The site on this DUF1127 domain-containing protein from Rhodobacterales posed a problem of mixed chemistry. Its helices and loops placed nonpolar side chains among charged groups and exposed backbone, so a binder had to cover greasy surface without stranding polar atoms away from water.

Target: MSYAQTYSGTAATGTFARLKSSISEKLARRKVYRTTLNELSALSDRELRDLGLARSSLRGIAWQAAYDN

Starting nanobody (VHH): QVQLVESGGALVQPGGSLRLSCAASGFTVSTRDMRWYRQAPGKEREWVAAILVRWGVTTYEDSVKGRFTISRDDARNTVYLQMNSLKPEDTAVYYCAAATTEGGGIYAREEDYSHWGQGTQVTVSS

Modelled complex:
Amino acid sequence: MSYAQTYSGTAATGTFARLKSSISEKLARRKVYRTTLNELSALSDRELRDLGLARSSLRGIAWQAAYDN
Amino acid sequence: QVQLVESGGALVQPGGSLRLSCAASGFTVSTRDMRWYRQAPGKEREWVAAILVRWGVTTYEDSVKGRFTISRDDARNTVYLQMNSLKPEDTAVYYCAAATTEGGGIYAREEDYSHWGQGTQVTVSS
């Protein structure tokens, strides 16, 4: 069984890592939102209806996909 | 080998709540679109709620929106339907269904769902 890494970081190092992770996560969430909205918007009205979606609510659904997981 | 087994159906009073369970075996529920359908006596089967894995979202038929919640417990490989504020109109046999194929396709029609449970009866009456 390998040990967990034992390098030590200062509080400042941990703060920088958390800041980078927070920015990266925000960018990833926005990409999910935009991609989901684009994919849903490309569906026909019939396809949306069969999925239980309304074209007027696609922004809300994309928000759910990106942020309300 | 794929099996879906619904449970939790009961007789309840108007305004009551029930939670239906759909235990799956032979596949992993997180990899397929899952739906609840219902069929009242003499009526066509209609979809009620869905989990769309392509986008990680849930959708609901208009008459149950705000009252019903579909959810998934991946550790127990089980899908739920929480039904609140039940009305006599919700009386039906409820079926759990899984899309024929895995992945992020578009599985919008009943014919895209080839795996069904036996159904569980929900009766809402005084």

All structures and binding outcomes here were predicted by computer, and none was measured. Residues are numbered sequentially along each chain, without an antibody numbering scheme. Each mutant was built from and compared with the best design so far, called the reference.

## Mutant 1: Tyr107

The CDR3 swap Tyr107→Gly was predicted to leave binding about the same. The tyrosine had only grazed target Leu51, and glycine made no lasting contact, so the ring apparently contributed little. The starting design remained the reference.

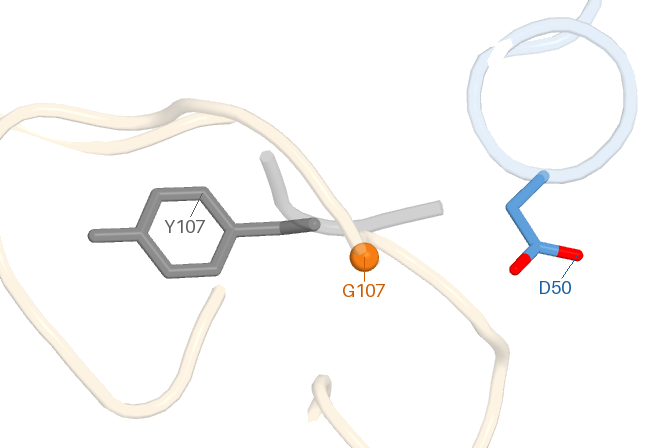
Tyr107→Gly near target Asp50, with the old binder laid onto the new pose, the old side chain gray, the new residue orange and the target blue. Throughout, dashed lines are the polar contacts of just the one model drawn; the description keeps to bonds found in a majority of the models.

## Mutant 2: Leu52, Trp55, Tyr107

Leu52→Asp and Trp55→Leu in CDR2, with Tyr107→Gln, were predicted to impair binding severely. Leu52 had rested on target Leu51, while Trp55 covered target Thr36, Glu39 and Leu40. The mutant could not be placed reliably. A charge against nonpolar surface and the loss of a broad ring were both plausible causes.

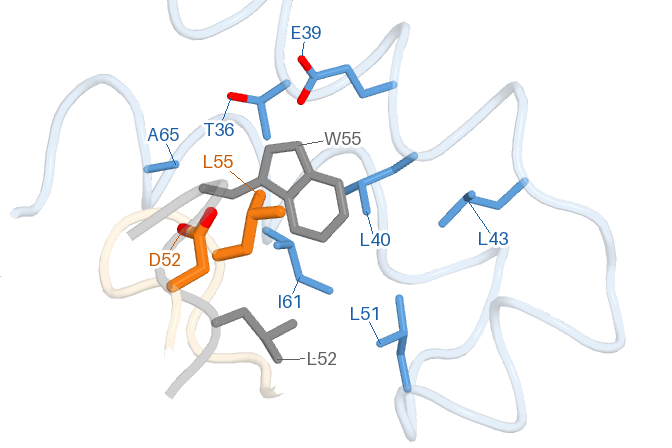
Trp55→Leu and Leu52→Asp with target residues including Thr36, Glu39, Leu40 and Leu51.

## Mutant 3: Ala108

Ala108→Val in CDR3 was expected neither to help nor to hurt, and was not kept. Alanine had sat against target Leu51, whereas valine, despite its extra bulk, only brushed target Asp50 and Leu51.

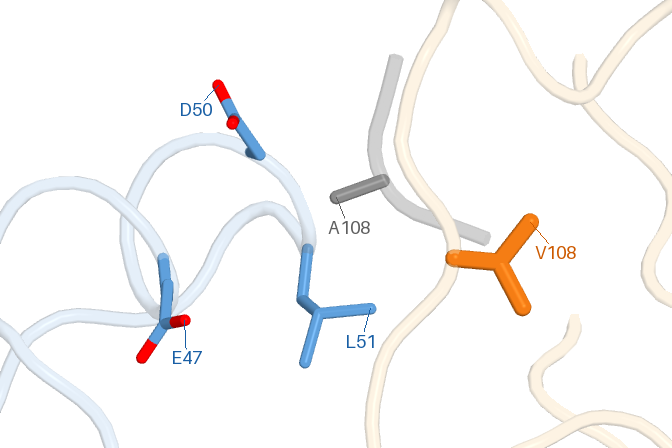
Ala108→Val beside target Glu47, Asp50 and Leu51.

## Mutant 4: Ala99, Tyr107, Ala108

Together, the CDR3 swaps Ala99→Pro, Tyr107→Gly and Ala108→Val were predicted to improve binding, and this mutant became the reference. None of the new residues made firm contact. Elsewhere, binder Leu52 gained packing against target Leu53, and the backbone of binder Thr58 hydrogen-bonded to target Gln64. Target Leu51 lost its contact with framework Trp47 and its backbone hydrogen bond with binder Thr59.

Proline restricts backbone motion and may have reshaped the loop. It was never tried alone, however, so the gain belonged to the combination.

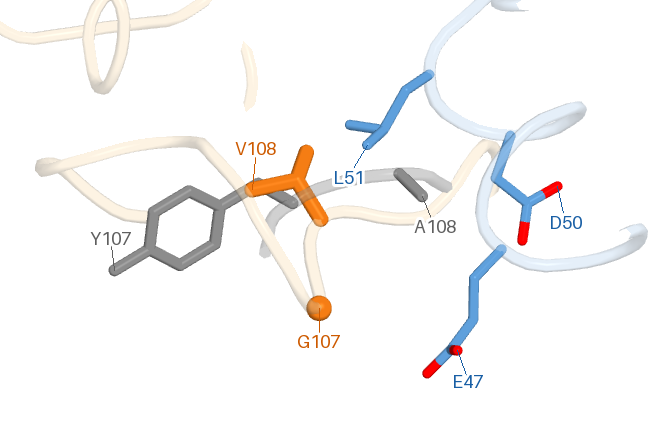
Ala108→Val and Tyr107→Gly near target Glu47, Asp50 and Leu51.

## Mutant 5: Arg35

Arg35→Ile in CDR1 was predicted to stabilize the complex greatly, and was carried into the new reference. Arginine had hydrogen-bonded to the backbone of target Asp50, while isoleucine made no persistent contact. Binder Val108 now formed a backbone-to-backbone hydrogen bond with that aspartate and lay against target Leu51, and binder Thr59 settled onto target Gly52. Binder Leu52 and Ile106 lost their packing against target Leu51 and Leu43, respectively.

Removing a long, charged side chain that is costly to bury may have let its neighbors fit the target more closely.

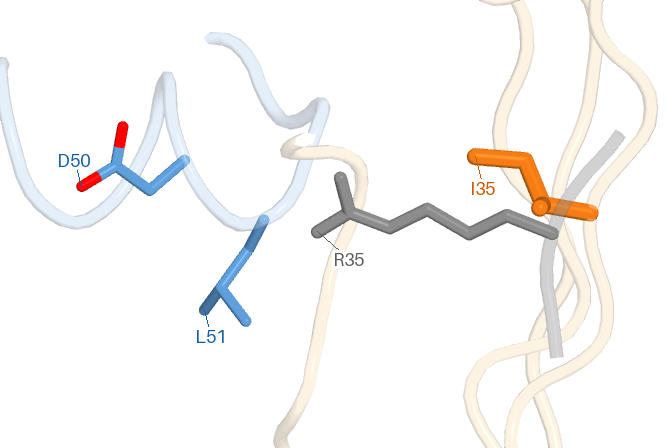
Arg35→Ile with target Asp50 and Leu51.

## Mutant 6: Leu52, Gly56, Ile106

A large loss of binding was predicted for Leu52→Phe and Gly56→Leu in CDR2 with Ile106→Val in CDR3. Phenylalanine met target Leu51 in place of Leu53, while the other two positions made little contact before or after. Binder Val57 left target Gln64 and Ala65, and binder Thr58 lost its backbone bond to the glutamine, suggesting that added bulk had displaced CDR2.

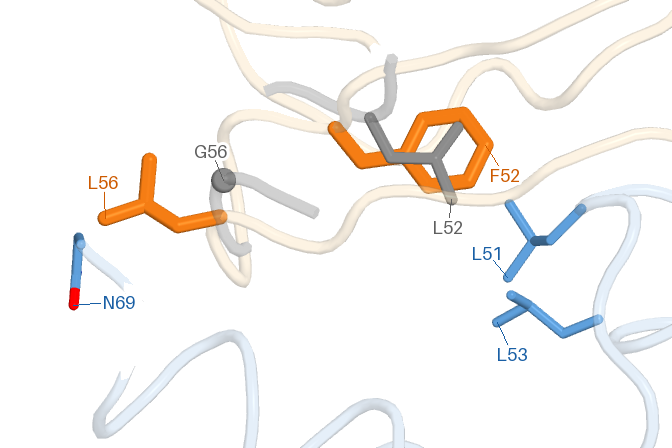
Leu52→Phe and Gly56→Leu with target Leu51, Leu53 and Asn69.

## Mutant 7: Trp55

Trp55→Met was expected to hurt badly. The indole had spanned target Thr36, Glu39, Leu40 and Leu51, and the residue had hydrogen-bonded to the glutamate. With methionine, no dependable bound arrangement emerged. A flexible nonpolar chain probably could not replace a flat ring that also carries a hydrogen-bond donor.

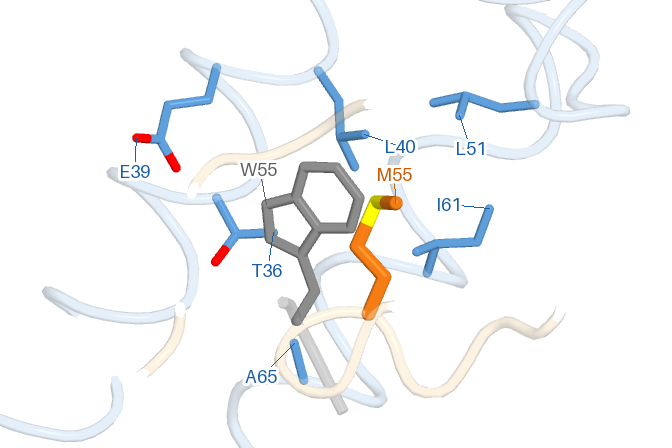
Trp55→Met among target residues including Thr36, Glu39, Leu40 and Leu51.

## Mutant 8: Thr59, Gly105, Gly107

Combining Thr59→Met in CDR2 with Gly105→Thr and Gly107→Leu in CDR3 was predicted to destabilize the complex sharply. Thr59 had lain against target Gly52 and Leu53, hydrogen-bonding to the glycine's backbone, and both binder glycines had skimmed target Leu51. The mutant's placement was uncertain, so the missing hydroxyl could not be separated from possible crowding in CDR3.

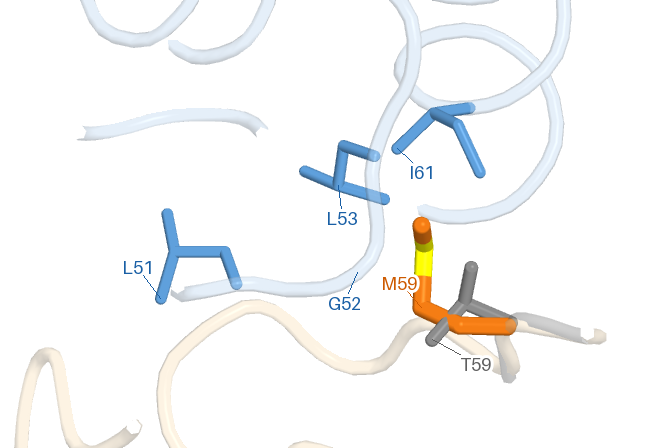
Thr59→Met, laid onto the earlier design's pose, with target Leu51, Gly52, Leu53 and Ile61.

## Mutant 9: Thr59

Thr59→Ser was predicted to impair binding. Serine still touched target Gly52 and Leu53, but its hydrogen bond moved to the backbone of target Leu51. Binder Arg54 lost its salt bridge to target Glu39, and binder Val57 parted from target Gln64 and Ala65. Threonine's methyl group may have oriented the hydroxyl and so helped align CDR2.

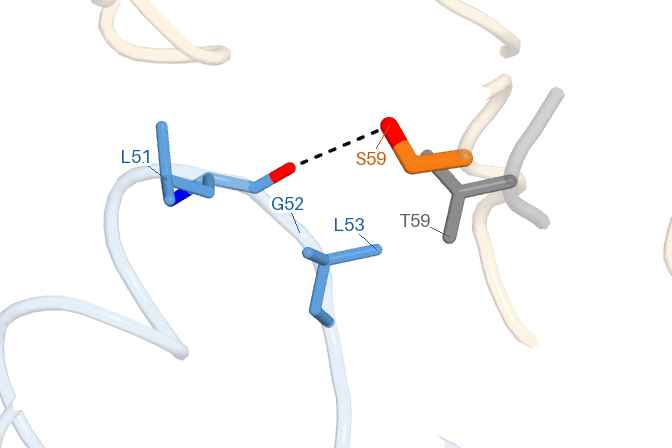
Thr59→Ser beside target Leu51, Gly52 and Leu53.

## Mutant 10: Trp55

On its own, Trp55→Leu was predicted to destabilize the complex severely. Of tryptophan's four target partners, leucine kept only Leu40, and the hydrogen bond to Glu39 disappeared. The nanobody shifted, taking its Trp47 from target Gly52 to Asp50 and its Val57 off target Ile61. As with methionine, nonpolar character alone seemed insufficient.

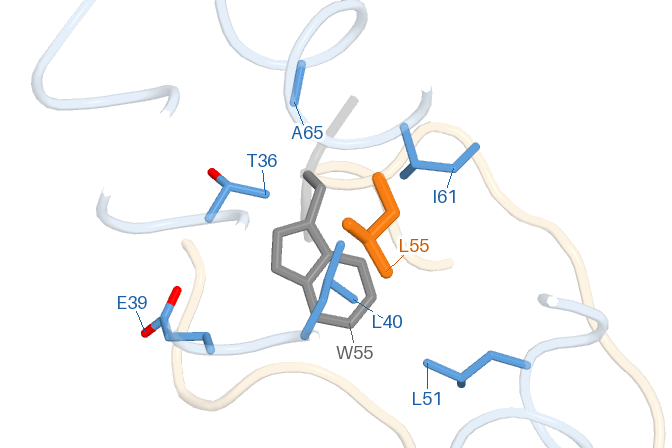
Trp55→Leu with target residues including Thr36, Glu39, Leu40 and Ile61.

## Mutant 11: Val108

The swap Val108→Asn was expected to hurt greatly. Asparagine kept the backbone bond to target Asp50 and added a hydrogen bond to the backbone of target Arg49, but its packing moved from target Leu51 and Gly52 to the aspartate. The extra polar bond apparently did not repay the lost nonpolar contact.

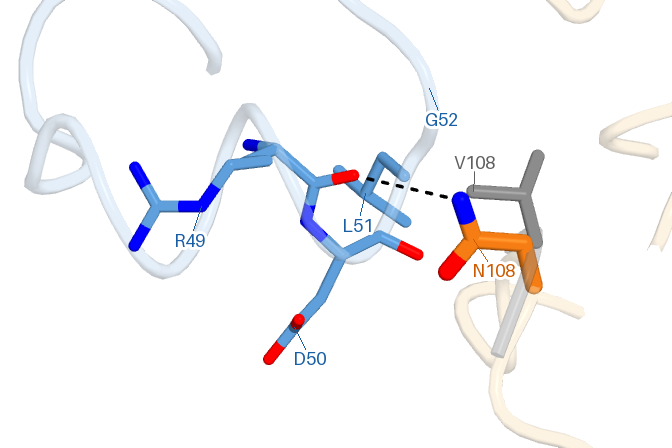
Val108→Asn with target Arg49, Asp50, Leu51 and Gly52.

## Mutant 12: Gly56, Thr59, Ile106

Gly56→Lys, Thr59→Tyr and Ile106→Leu were together predicted to impair binding heavily. Tyrosine reached target Ser57 and Ile61 and hydrogen-bonded to the target backbone at Ala54 instead of Gly52. The other two positions remained peripheral. Binder Trp47, Leu52 and Trp55 all lost packing along the target's Leu51–Leu53 stretch, possibly wedged away by the tyrosine, though its effect was not isolated.

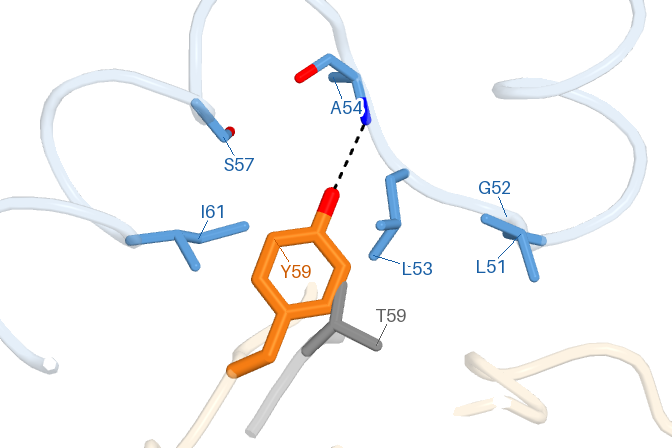
Thr59→Tyr with target residues including Gly52, Leu53, Ala54, Ser57 and Ile61.

## Mutant 13: Val108

Strong destabilization was predicted for Val108→Tyr. Tyrosine retained valine's contacts, added packing against target Asp50 and hydrogen-bonded to the backbone of target Arg49. Across the interface, however, binder Val57 and Thr58 let go of target Gln64. The large ring seemed to gain local contact at the expense of CDR2.

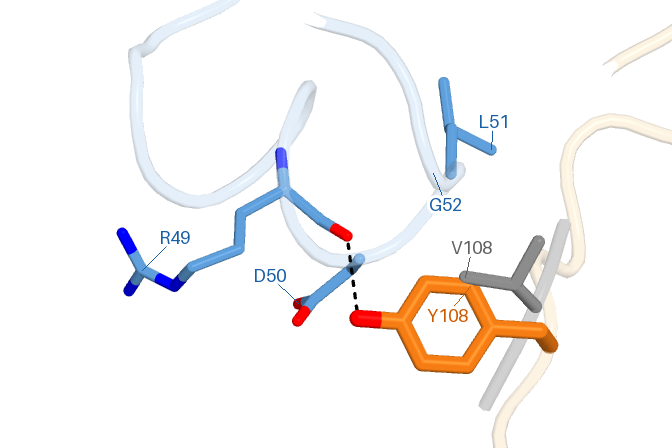
Val108→Tyr beside target Arg49, Asp50, Leu51 and Gly52.

## Mutant 14: Leu52

Leu52→Phe alone was expected to hurt severely. The side chain again switched from target Leu53 to Leu51, and binder Val57 and Thr58 lost the same contacts as in mutant 6. This swap was thus enough to reproduce that pattern, probably because the ring was too bulky.

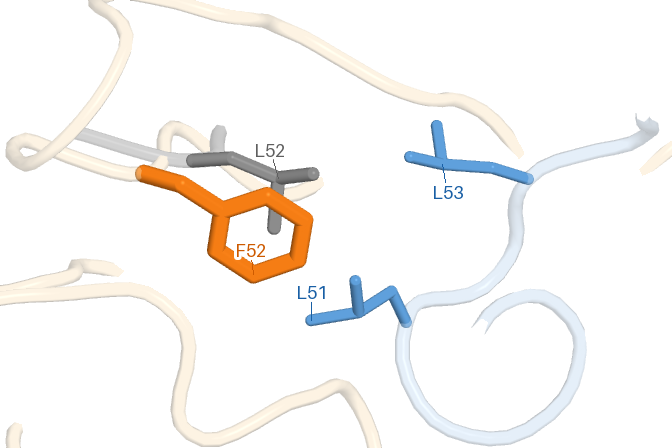
Leu52→Phe with target Leu51 and Leu53.

## Mutant 15: Thr58, Gly107, Val108

With Thr58→Ala, Gly107→Tyr and Val108→Leu, binding was predicted to be greatly impaired. Alanine made neither of threonine's hydrogen bonds to target Gln64. Tyrosine leaned on target Asp50, while leucine kept contact with target Leu51 but lost the backbone bond to the aspartate. Losing hydrogen bonds in both loops was a likely cause, although no single swap could be blamed.

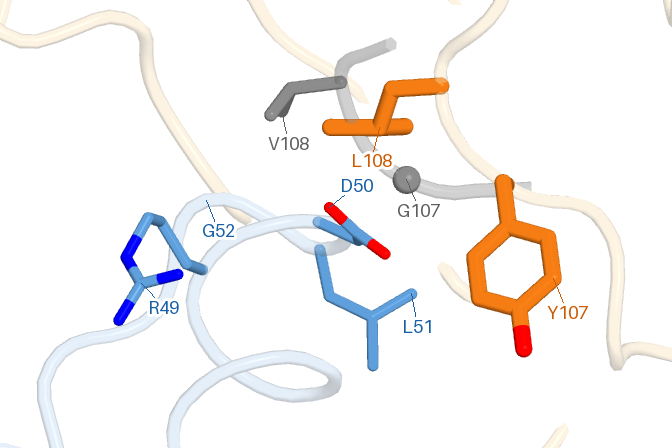
Val108→Leu and Gly107→Tyr with target Arg49, Asp50, Leu51 and Gly52.

## Mutant 16: Leu52

Leu52→Ile was predicted to impair binding, though less than phenylalanine had. Isoleucine likewise met target Leu51 rather than Leu53, and binder Trp55 lost its packing against target Glu39. Since leucine and isoleucine are isomers, the position of the branch appeared to matter as well as size.

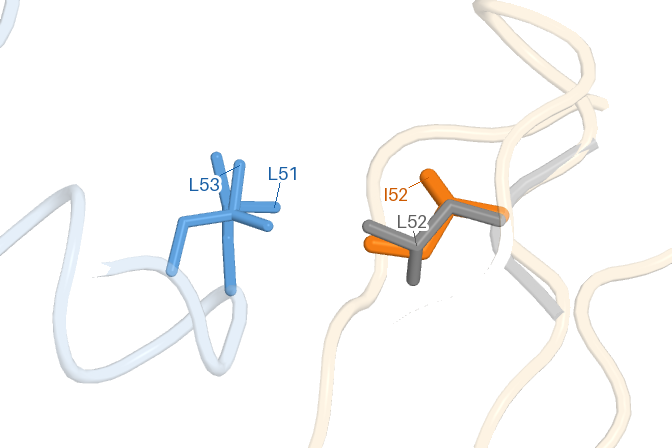
Leu52→Ile beside target Leu51 and Leu53.

## What the site favored

The best design was mutant 5, which carried Arg35→Ile, Ala99→Pro, Tyr107→Gly and Ala108→Val. It was predicted to bind far better than the starting nanobody, with a confidently modelled interface.

Final sequence: QVQLVESGGALVQPGGSLRLSCAASGFTVSTRDMIWYRQAPGKEREWVAAILVRWGVTTYEDSVKGRFTISRDDARNTVYLQMNSLKPEDTAVYYCAAPTTEGGGIGVREEDYSHWGQGTQVTVSS

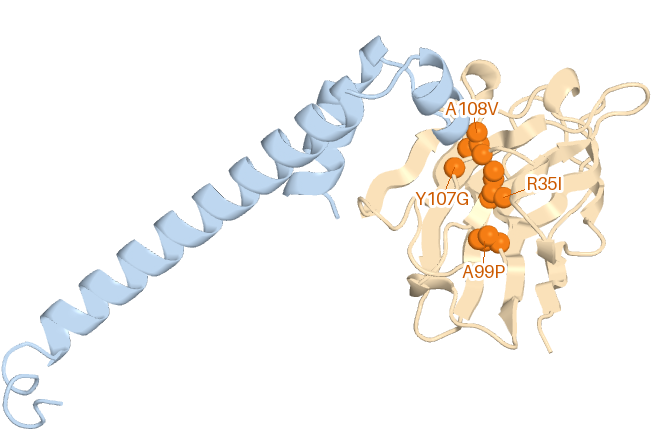
The whole final complex, with the target pale blue, the binder pale orange and the side chains that differ from the start as orange spheres.

The predictions favored an interface carried mainly by CDR2. They called for tryptophan at binder position 55, covering the target helix around Glu39 and hydrogen-bonding to that residue, with binder Arg54 supplying a salt bridge alongside. They preferred leucine's shape at 52 against target Leu53, and threonine's small, branched, hydroxyl-bearing side chain at 59 against target Gly52. Binder Val57 covered target Ile61, Gln64 and Ala65, and binder Thr58 bonded to the glutamine, although neither was varied alone.

Outside CDR2, the predictions favored a small nonpolar residue at 108, with its backbone paired to target Asp50, and isoleucine over arginine at 35. They argued against smaller nonpolar substitutes for Trp55, an aromatic ring at 52, and polar or bulky groups at 108, where an added hydrogen bond came with lost contacts elsewhere.